Client: My target is the corrinoid adenosyltransferase MMAB: MIFRRLLQIRQLSHFRTYSKKIENEPSPVNESASASSETFSRQGDGGASKIINGDLLPKDSQVFNAIGATEELLSYIGLAREHAHESEQQYTDKLKRIQTIIIDLSTAISKSSVSATISPTYTKELEDWIEEYSKQLPAPEQYIIPGGGVASASLHVARAICRKTERVIVPLVRQGTLDKEAQKYLNRLSDFLFTVSRIAAKHDKRAESIYIPKQDQTIQAQICIYQEKLRILLP

My starting minibinder is: GDDEDAEEDARQRRVGRLALPMARFLLRQAKNRRQVDLVFRTFEHFLWIYFNEKNARRVVRKLRRARREARARL

Predicted complex (target, then binder):
């Protein structure tokens, strides 16, 4: 009894710190022309930042959560691009293009208006790339465990962050403060990141791991023995 | 170079001729259609990773036939 209560107290103590950071005045509307002319702003110092819709708003508002998510996504795609460069992957420049579009998406989020449109050609571009890369791959596996070398693994991380970013922007789309094309782009981007994660594993000659239910693990072990015998016969 | 690509292609053809009997043996060990599909998909992944597209497609076509035969037996 007492031991379980002490463990619960330890776990609760770090959550207290996060809940107390939100008590600051809202920031004014974020305008791109104003932002471009300033080296820094004091708007965030009080735990609130420029904007707006969620009322003049703390930093944990839906708009600032979405901006933060796009910044995280931008950074993890940057990490994936560095690993792609190191392994000489064919999709490296496409990741940089995607980063520029995510910056445009962050700007549209900051404007909080559907009139800041996102071009549907961006999504079409992803669809075309997915189609071309998919010709080089077998049908997608439903049970792929993320891995397959560092280039592939970093793309799986970026994909997970992309899916989180999509979830974070859904309320903005529903409220009519962000173009629905932004959500469509992020949805397709997660498909692209998955597709090139498989390309990366193939290029690096790293086997993708497949989830194996417990009842099949014996036959999987036999499969692995034969595949290792074959693998040593290949460079 | 081109000679190295031809050597690798020939090596893959030889390894593919070994892979097919091994996969057929494991297909006979499968106790249900789910395990037949597991053997097939795992070998398909291996071939796709380590073989060029031409050689992978060739062996996978033969594996599909073996998969159908094993499923029909079960």
């Amino acid at each position: 009894m007492i031991f379980r209560r002490l463990l619960q107290i330890r776990q609760l103590s770090h959550f207290r710190t996060y809940s107390k950071k939100i008590e600051n005045e809202p920031s004014p509307v974020n305008e791109s022309a104003s932002a471009s002319s300033e080296t820094f702003s004091r708007q965030g110092d009080g735990g609130a930042s420029k904007i707006i819709n969620g009322d003049l708003l703390p930093k944990d508002s839906q708009v600032f959560n979405a901006i933060g998510a796009t910044e995280e996504l931008l950074s993890y795609i940057g990490l994936a691009r560095e690993h792609a460069h190191e392994s000489e992957q064919q999709y490296t420049d496409k990741l940089k293009r995607i980063q520029t579009i995510i910056i445009d998406l962050s700007t549209a989020i900051s404007k909080s208006s559907v009139s800041a449109t996102i071009s549907p050609t961006y999504t079409k571009e992803l669809e075309d790339w997915i189609e071309e890369y998919s010709k080089q791959l077998p049908a997608p596996e439903q049970y792929i465990i993320p891995g397959g070398g560092v280039a592939s693994a970093s793309l799986h991380v970026a994909r997970a962050i992309c899916r989180k970013t999509e979830r974070v922007i859904v309320p903005l789309v529903r409220q009519g403060t962000l173009d629905k094309e932004a959500q469509k782009y992020l949805n397709r981007l997660s498909d692209f990141l998955f597709t090139v994660s498989r390309i990366a594993a193939k290029h690096d000659k790293r086997a993708e791991s497949i989830y194996i239910p417990k009842q099949d693990q014996t036959i999987q072990a036999q499969i692995c023995i034969y595949q290792e015998k074959l693998r040593i016969l290949l460079p | 170079g081109d000679d190295e690509d031809a050597e690798e292609d020939a090596r893959q053809r030889r390894v593919g001729r070994l892979a097919l009997p091994m996969a057929r043996f494991l297909l006979r060990q499968a106790k249900n259609r789910r395990q037949v599909d597991l053997v097939f998909r795992t070998f398909e992944h291996f071939l796709w990773i380590y073989f060029n597209e031409k050689n992978a497609r060739r062996v996978v076509r033969k594996l599909r036939r073996a998969r159908r035969e094993a499923r029909a037996r079960l």

How does it sit?

Consultant: The structures here, and every verdict on binding, are computed rather than measured. The binder has 74 residues, so any higher number belongs to the target. Binder helix 1 lays V15, A19, M22, F25 and L26 along the target's C-terminal helix, around Y226 and L230. Helix 2 meets that helix too, from a salt bridge between R34 and D216 to F46 and Y50 against L234. It also reaches the target loops around P138 and I210.

Client: In round 1, does R41Y+H45Y make a better or a worse binder?

Consultant: A far better one, by prediction, and it becomes the reference, the design to beat. R41 only rested against E141, whereas Y41 packs against P138, Q142 and I210 and hydrogen-bonds to R198 and E208. H45 touched I210, whereas Y45 lies against P138, A207 and E208 and bonds to the R206 backbone. Tyrosine probably suits these loops because it offers both a broad ring and a polar tip, though the two mutations share the credit.

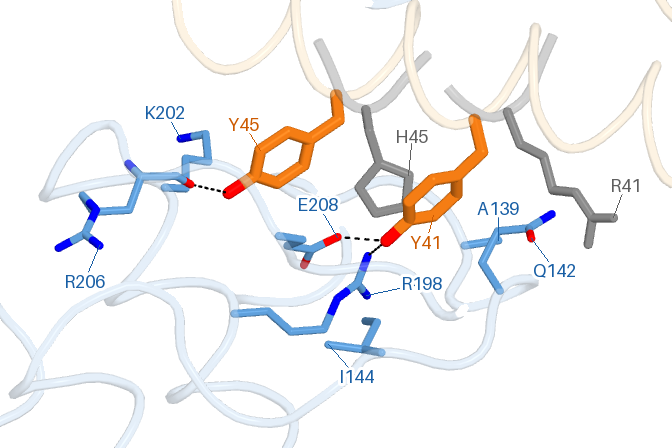
R41Y+H45Y near target R198, R206 and E208, with old side chains in gray, new ones in orange and target residues in blue. The close-ups each come from a single predicted structure, whose polar contacts are dashed; only those that persist from model to model count as bonds in the text.

Client: Following F25H+T42R+F43L+I49T in round 2, how does the binder compare with the reference?

Consultant: It is predicted to bind better, and all four mutations carry forward. R42 keeps threonine's backbone hydrogen bond to Q227, while its longer side chain reaches I210 and bonds to Q220 and the E208 backbone. H25 adds a hydrogen bond to Y226, L43 only grazes Q227 where phenylalanine packed, and T49 stays against K205. The new polar contacts may explain the gain, but no mutation is isolated.

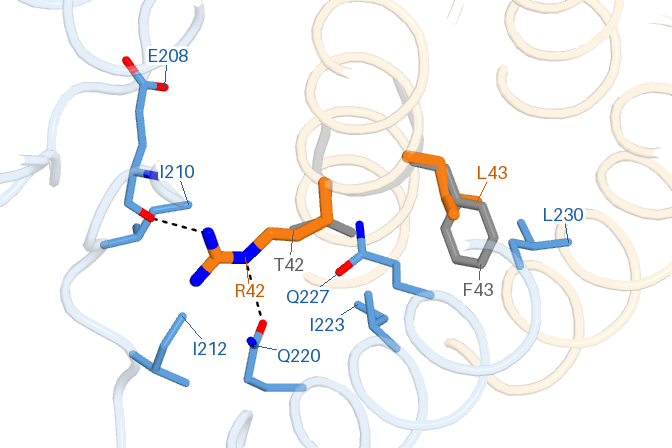
T42R+F43L with target E208, I210, Q220 and Q227.

Client: What happens to binding in round 3, the R11A+L18E+L26F+Y45V variant?

Consultant: It is expected to go down, so the reference stays. V45 retains only P138, giving up tyrosine's other packing and its backbone bonds to K202 and R206, a plausible cause. E18 also puts a charge against hydrophobic L230, and A11 loses L234. F26 keeps leucine's partners.

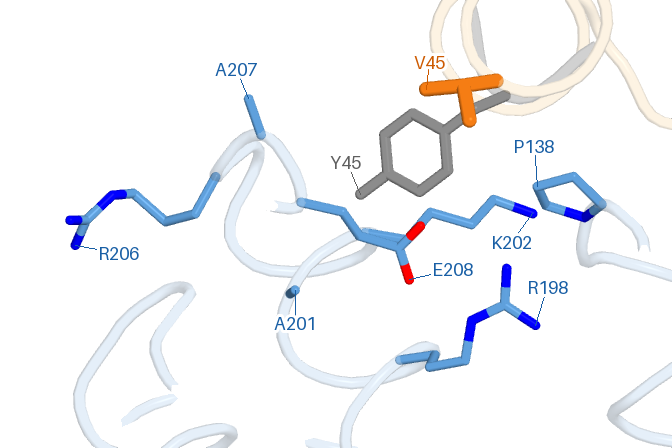
Y45V with target P138, K202, R206 and E208.

Client: Is round 4, V39E+L43V+E44P+Y50F, expected to increase affinity?

Consultant: No, a large decrease is expected. The variant has no reliable modelled placement, so I can only reason from the old contacts. V39 sat against I219 and I223, an unfriendly setting for a carboxylate, and proline at 44, previously beside P138, could disrupt helix 2. L43 hardly met Q227, and Y50F preserves the ring that lay against R231 and L234, so those look milder.

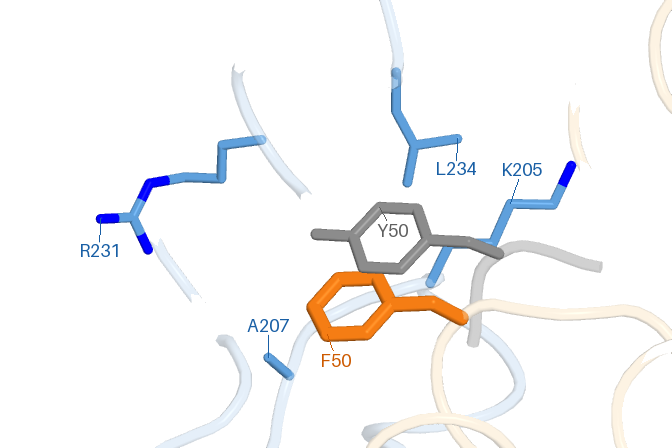
Y50F with target K205, R231 and L234.

Client: Is it true that A19L+T49I, in round 5, would leave binding unaffected?

Consultant: No, predicted binding drops. L19 reaches L230, where alanine had no steady contact, and I49 touches K205 as threonine did. Meanwhile V15 loses L230, and R42 loses E208 and I210 while gaining a bond to Q227. The larger residue at 19 may nudge the binder out of its fit.

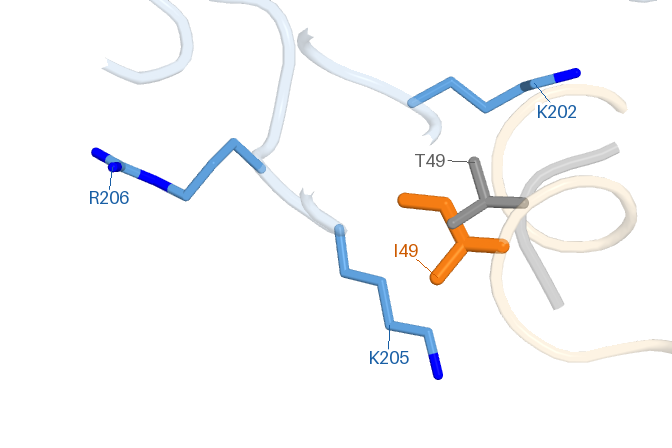
T49I with target K202, K205 and R206.

Client: In round 6, would A19L+W48Y be a gain or a loss?

Consultant: A predicted loss, leaving the round 2 design as the reference. Y48 keeps tryptophan's contacts with Q136 and L137, and L19 again meets L230. Y41 regains a bond to R198, but H25 loses its bond to Y226 and L38 leaves I223. A19L is common to both losses, which makes it a suspect, although it never appears alone.

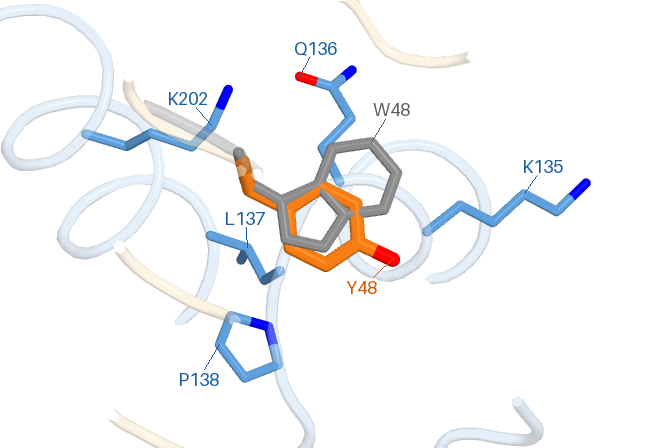
W48Y with target Q136, L137 and P138.

Client: Does round 7, R42Q+W48Y+T49I+A56R, make the binder better or worse?

Consultant: Better, according to the prediction, and this is the new reference. Q42 gives up arginine's bond to E208 but keeps I210, I223, Q220 and Q227, suggesting that a neutral polar side chain is enough here. Y48 adds P138, I49 adds K202, and position 56 still has no steady contact. W48Y and T49I each appeared in a losing variant, so this result strengthens the suspicion against A19L.

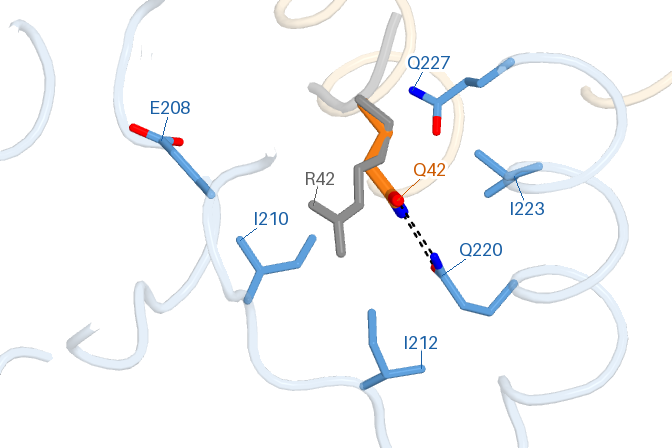
R42Q with target I210, Q220, I223 and Q227.

Client: After H25F+Y41R+Y45A+I49E in round 8, how does binding compare with the reference?

Consultant: It is modelled as far worse. R41 merely brushes P140, E141 and Q142, without tyrosine's bonds to R198 and E208, and A45 scarcely reaches P138. E49 loses K202 and K205 despite their opposite charge, so isoleucine probably suits the hydrocarbon stems of those lysines. Position 25 has no steady contact before or after.

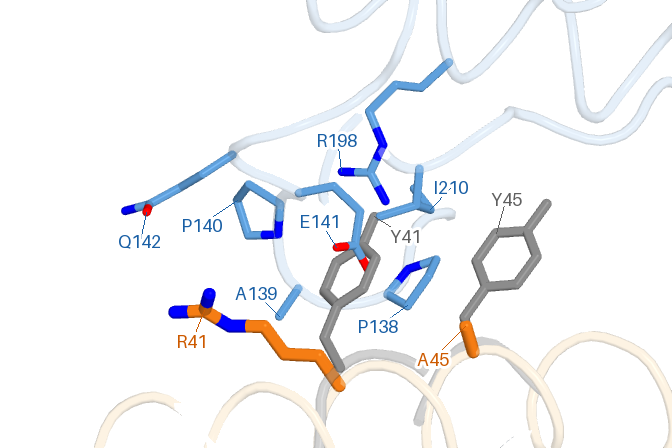
Y41R+Y45A with target P138, P140, Q142 and R198.

Client: What happens to binding with Y41R+E44K+Y45A+I49E in round 9?

Consultant: It is predicted to fall sharply. R41 only skims Q142, while K44, A45 and E49 have no steady partners, leaving behind their contacts with P138 and the stretch from K202 to E208. The three mutations shared with round 8 probably strip much of helix 2's hold on this region.

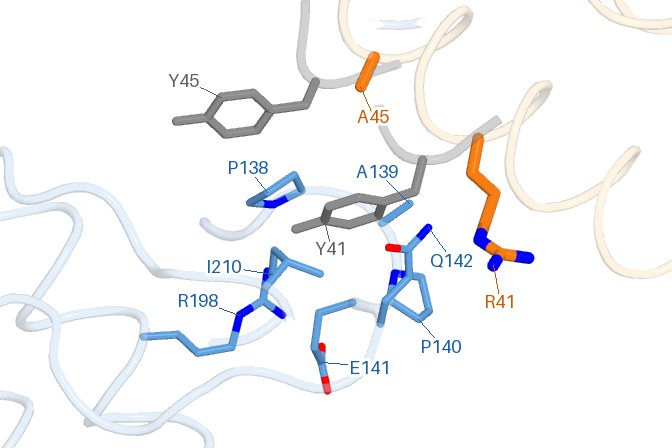
Y41R+Y45A with target P138, E141, Q142 and I210.

Client: Should A19R+Q35L+L38F+Y48R increase affinity in round 10?

Consultant: No, a large decrease is expected. L35 cannot make glutamine's hydrogen bond to D216, and R34's salt bridge to D216 disappears too. R19 trades L230 for Y226, K229 and L233, and F38 trades D216 for I210 and I223. R48 keeps tyrosine's partners and adds a bond to the K135 backbone. These new contacts apparently fail to make up for releasing D216.

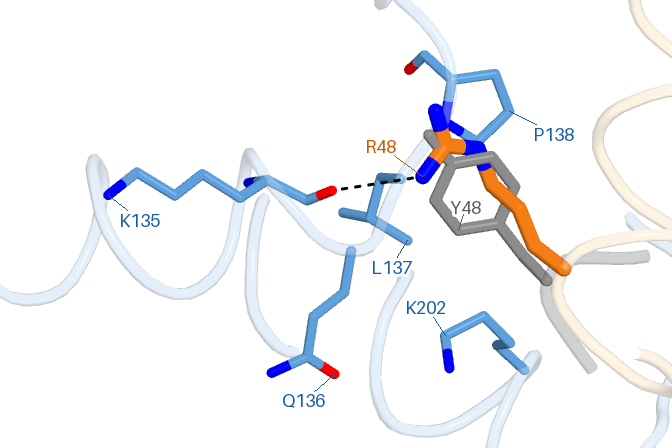
Y48R with target K135, Q136, L137 and P138.

Client: Would V15M+Q29Y+Y41N+Y45N leave binding unaffected in round 11?

Consultant: No, computed binding drops steeply. N41 rests against E141 and Q142 without bonding to R198 or E208, and N45 only grazes P138 and R198. Asparagine is polar but seems too short to stand in for tyrosine. On helix 1, M15 adds L230, and Y29 exchanges a hydrogen bond to Q222 for packing against I219 and Q222.

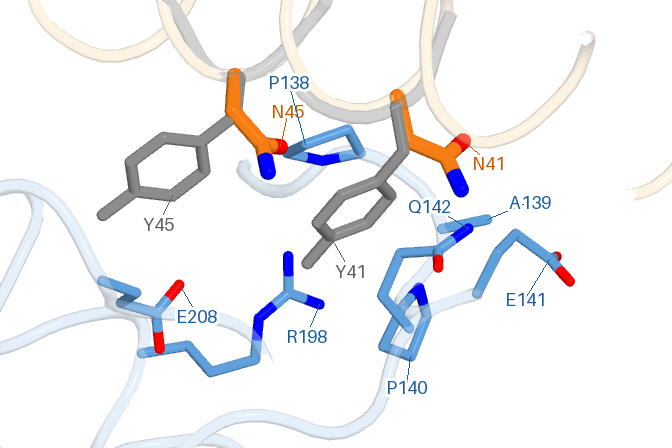
Y41N+Y45N with target P138, Q142, R198 and E208.

Client: Would round 12, L18F+A30K+L38M+E44L, be a gain or a loss?

Consultant: A large predicted loss. F18 loses leucine's faint contacts, K30 gains a bond to Q222, and L44 stays against P138. M38 keeps I212 but leaves D216 for I210, P213 and I219. Nearby, Q42 swaps its Q220 bond for one to the E208 backbone. That rearrangement may cost something, but the contacts do not explain so large a drop.

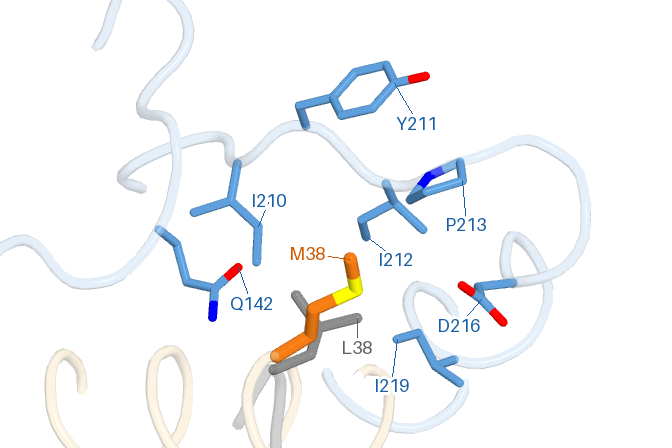
L38M with target I210, I212, P213, D216 and I219.

Client: Does L38A+Y41V give a better or a worse binder in round 13?

Consultant: A worse one, as modelled. A38 no longer reaches I212 or D216, and V41 touches E141 and Q142 but has no hydroxyl for R198 and E208. Binder E44 also ends up near the like-charged E141. Both smaller side chains probably leave this surface underfilled.

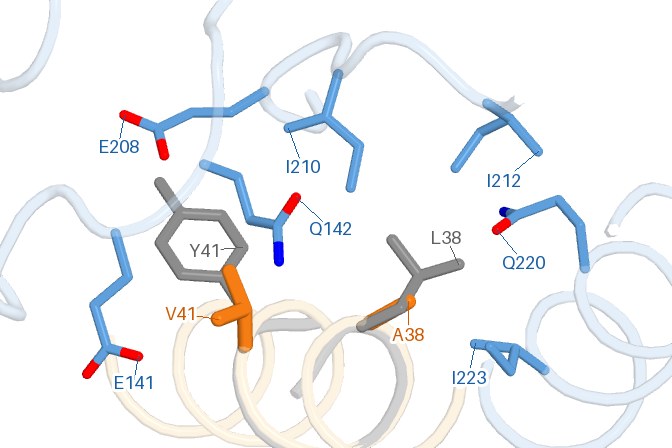
L38A+Y41V with target E141, Q142, E208 and I212.

Client: Following R34L+Q42M in round 14, how does the binder compare with the reference?

Consultant: It is predicted to bind far worse. L34 loses the D216 salt bridge and finds no steady replacement. M42 keeps I223 and the backbone bond to Q227, but leaves I210 and touches Q220 without hydrogen-bonding. Y41 also loses its bond to R198. Removing polar partners probably hurts, though I cannot divide the cost between the mutations.

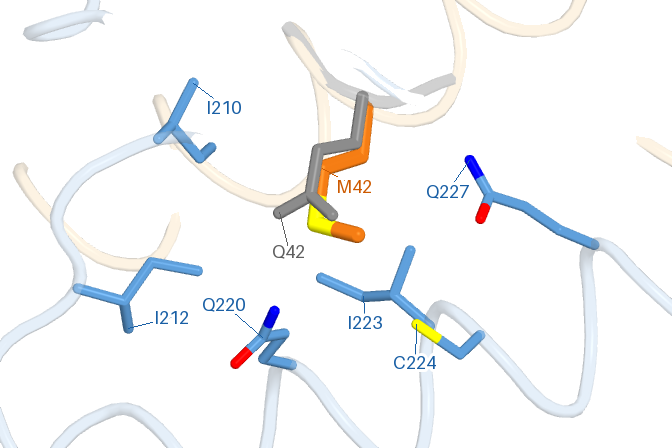
Q42M with target I210, Q220, I223 and Q227.

Client: What happens to binding in round 15, with V39R+Y41R+I49F+F51I?

Consultant: It is expected to go down a great deal, and no dependable bound arrangement emerges. Judging from the reference, R39 would bring bulk and charge against I219 and I223, and R41 would forfeit tyrosine's fit between the loops. What becomes of position 49's contacts with K202 and K205, or position 51's with L234, is unknown.

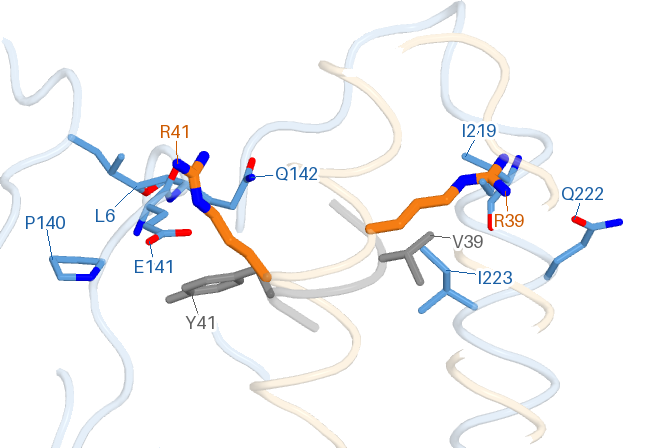
V39R+Y41R, laid onto the earlier design's pose, with target E141, Q142, I219 and I223.

Client: Is D37L+V39L expected to increase affinity in round 16?

Consultant: No, a large decrease is expected. L37 brushes Q142 as aspartate did, and L39 keeps valine's partners, I219 and I223, so the direct contacts offer no explanation. Elsewhere M22 loses K229, L38 loses I212 and Y41 loses P140. Extra bulk at 39 might shift the binder, but D37L could also contribute.

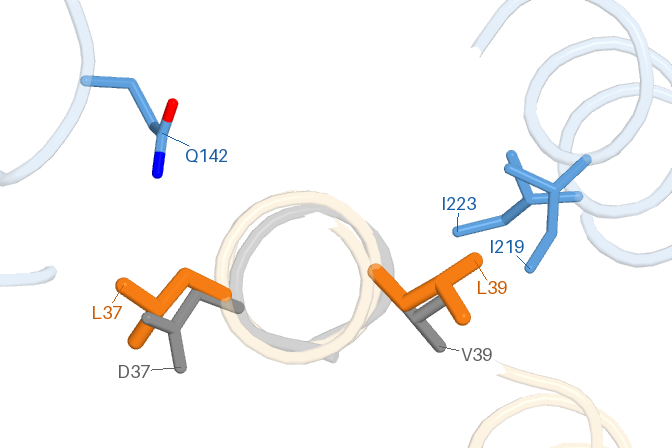
D37L+V39L with target Q142, I219 and I223.

Client: Which design comes out best overall?

Consultant: The round 7 design, predicted to bind far better than the start. It carries F25H+R41Y+T42Q+F43L+H45Y+W48Y+A56R, with position 49 back at isoleucine.

Its sequence is: GDDEDAEEDARQRRVGRLALPMARHLLRQAKNRRQVDLVFYQLEYFLYIYFNEKNRRRVVRKLRRARREARARL

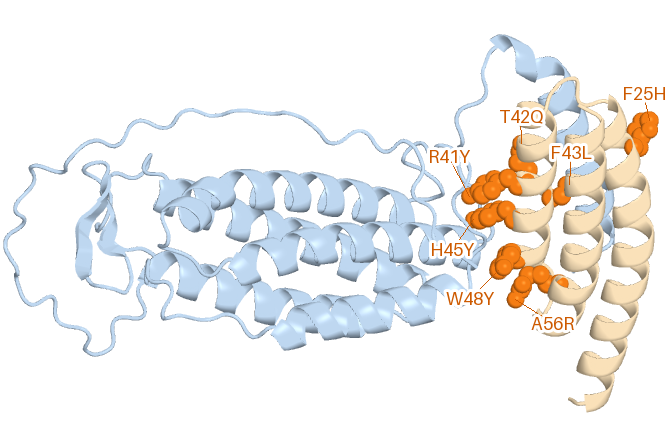
The whole final complex, with the target in pale blue, the binder in pale orange and side chains that differ from the start as orange spheres.

Client: So what does this target want from a binder?

Consultant: The predictions favor tyrosines at binder positions 41 and 45, packing into the target loops and hydrogen-bonding to R198, E208 and the backbone of K202 and R206. Every variant that replaces either fares worse. They also favor R34 and Q35 facing D216, and a polar side chain at 42 long enough to bond to Q220.

Around these, they favor closely fitting packing groups: leucine at 38, valine at 39 against I219 and I223, an aromatic at 48 and isoleucine at 49. V15, A19, M22, L26, F46, Y50 and F51 cover more of the target's C-terminal helix and tail.

They disfavor charge or extra bulk at 39, larger residues at 19, glutamate at 49, proline within helix 2, and hydrophobic replacements for the partners of D216 and Q220. Because the mutations always come in groups, each of these preferences remains an inference.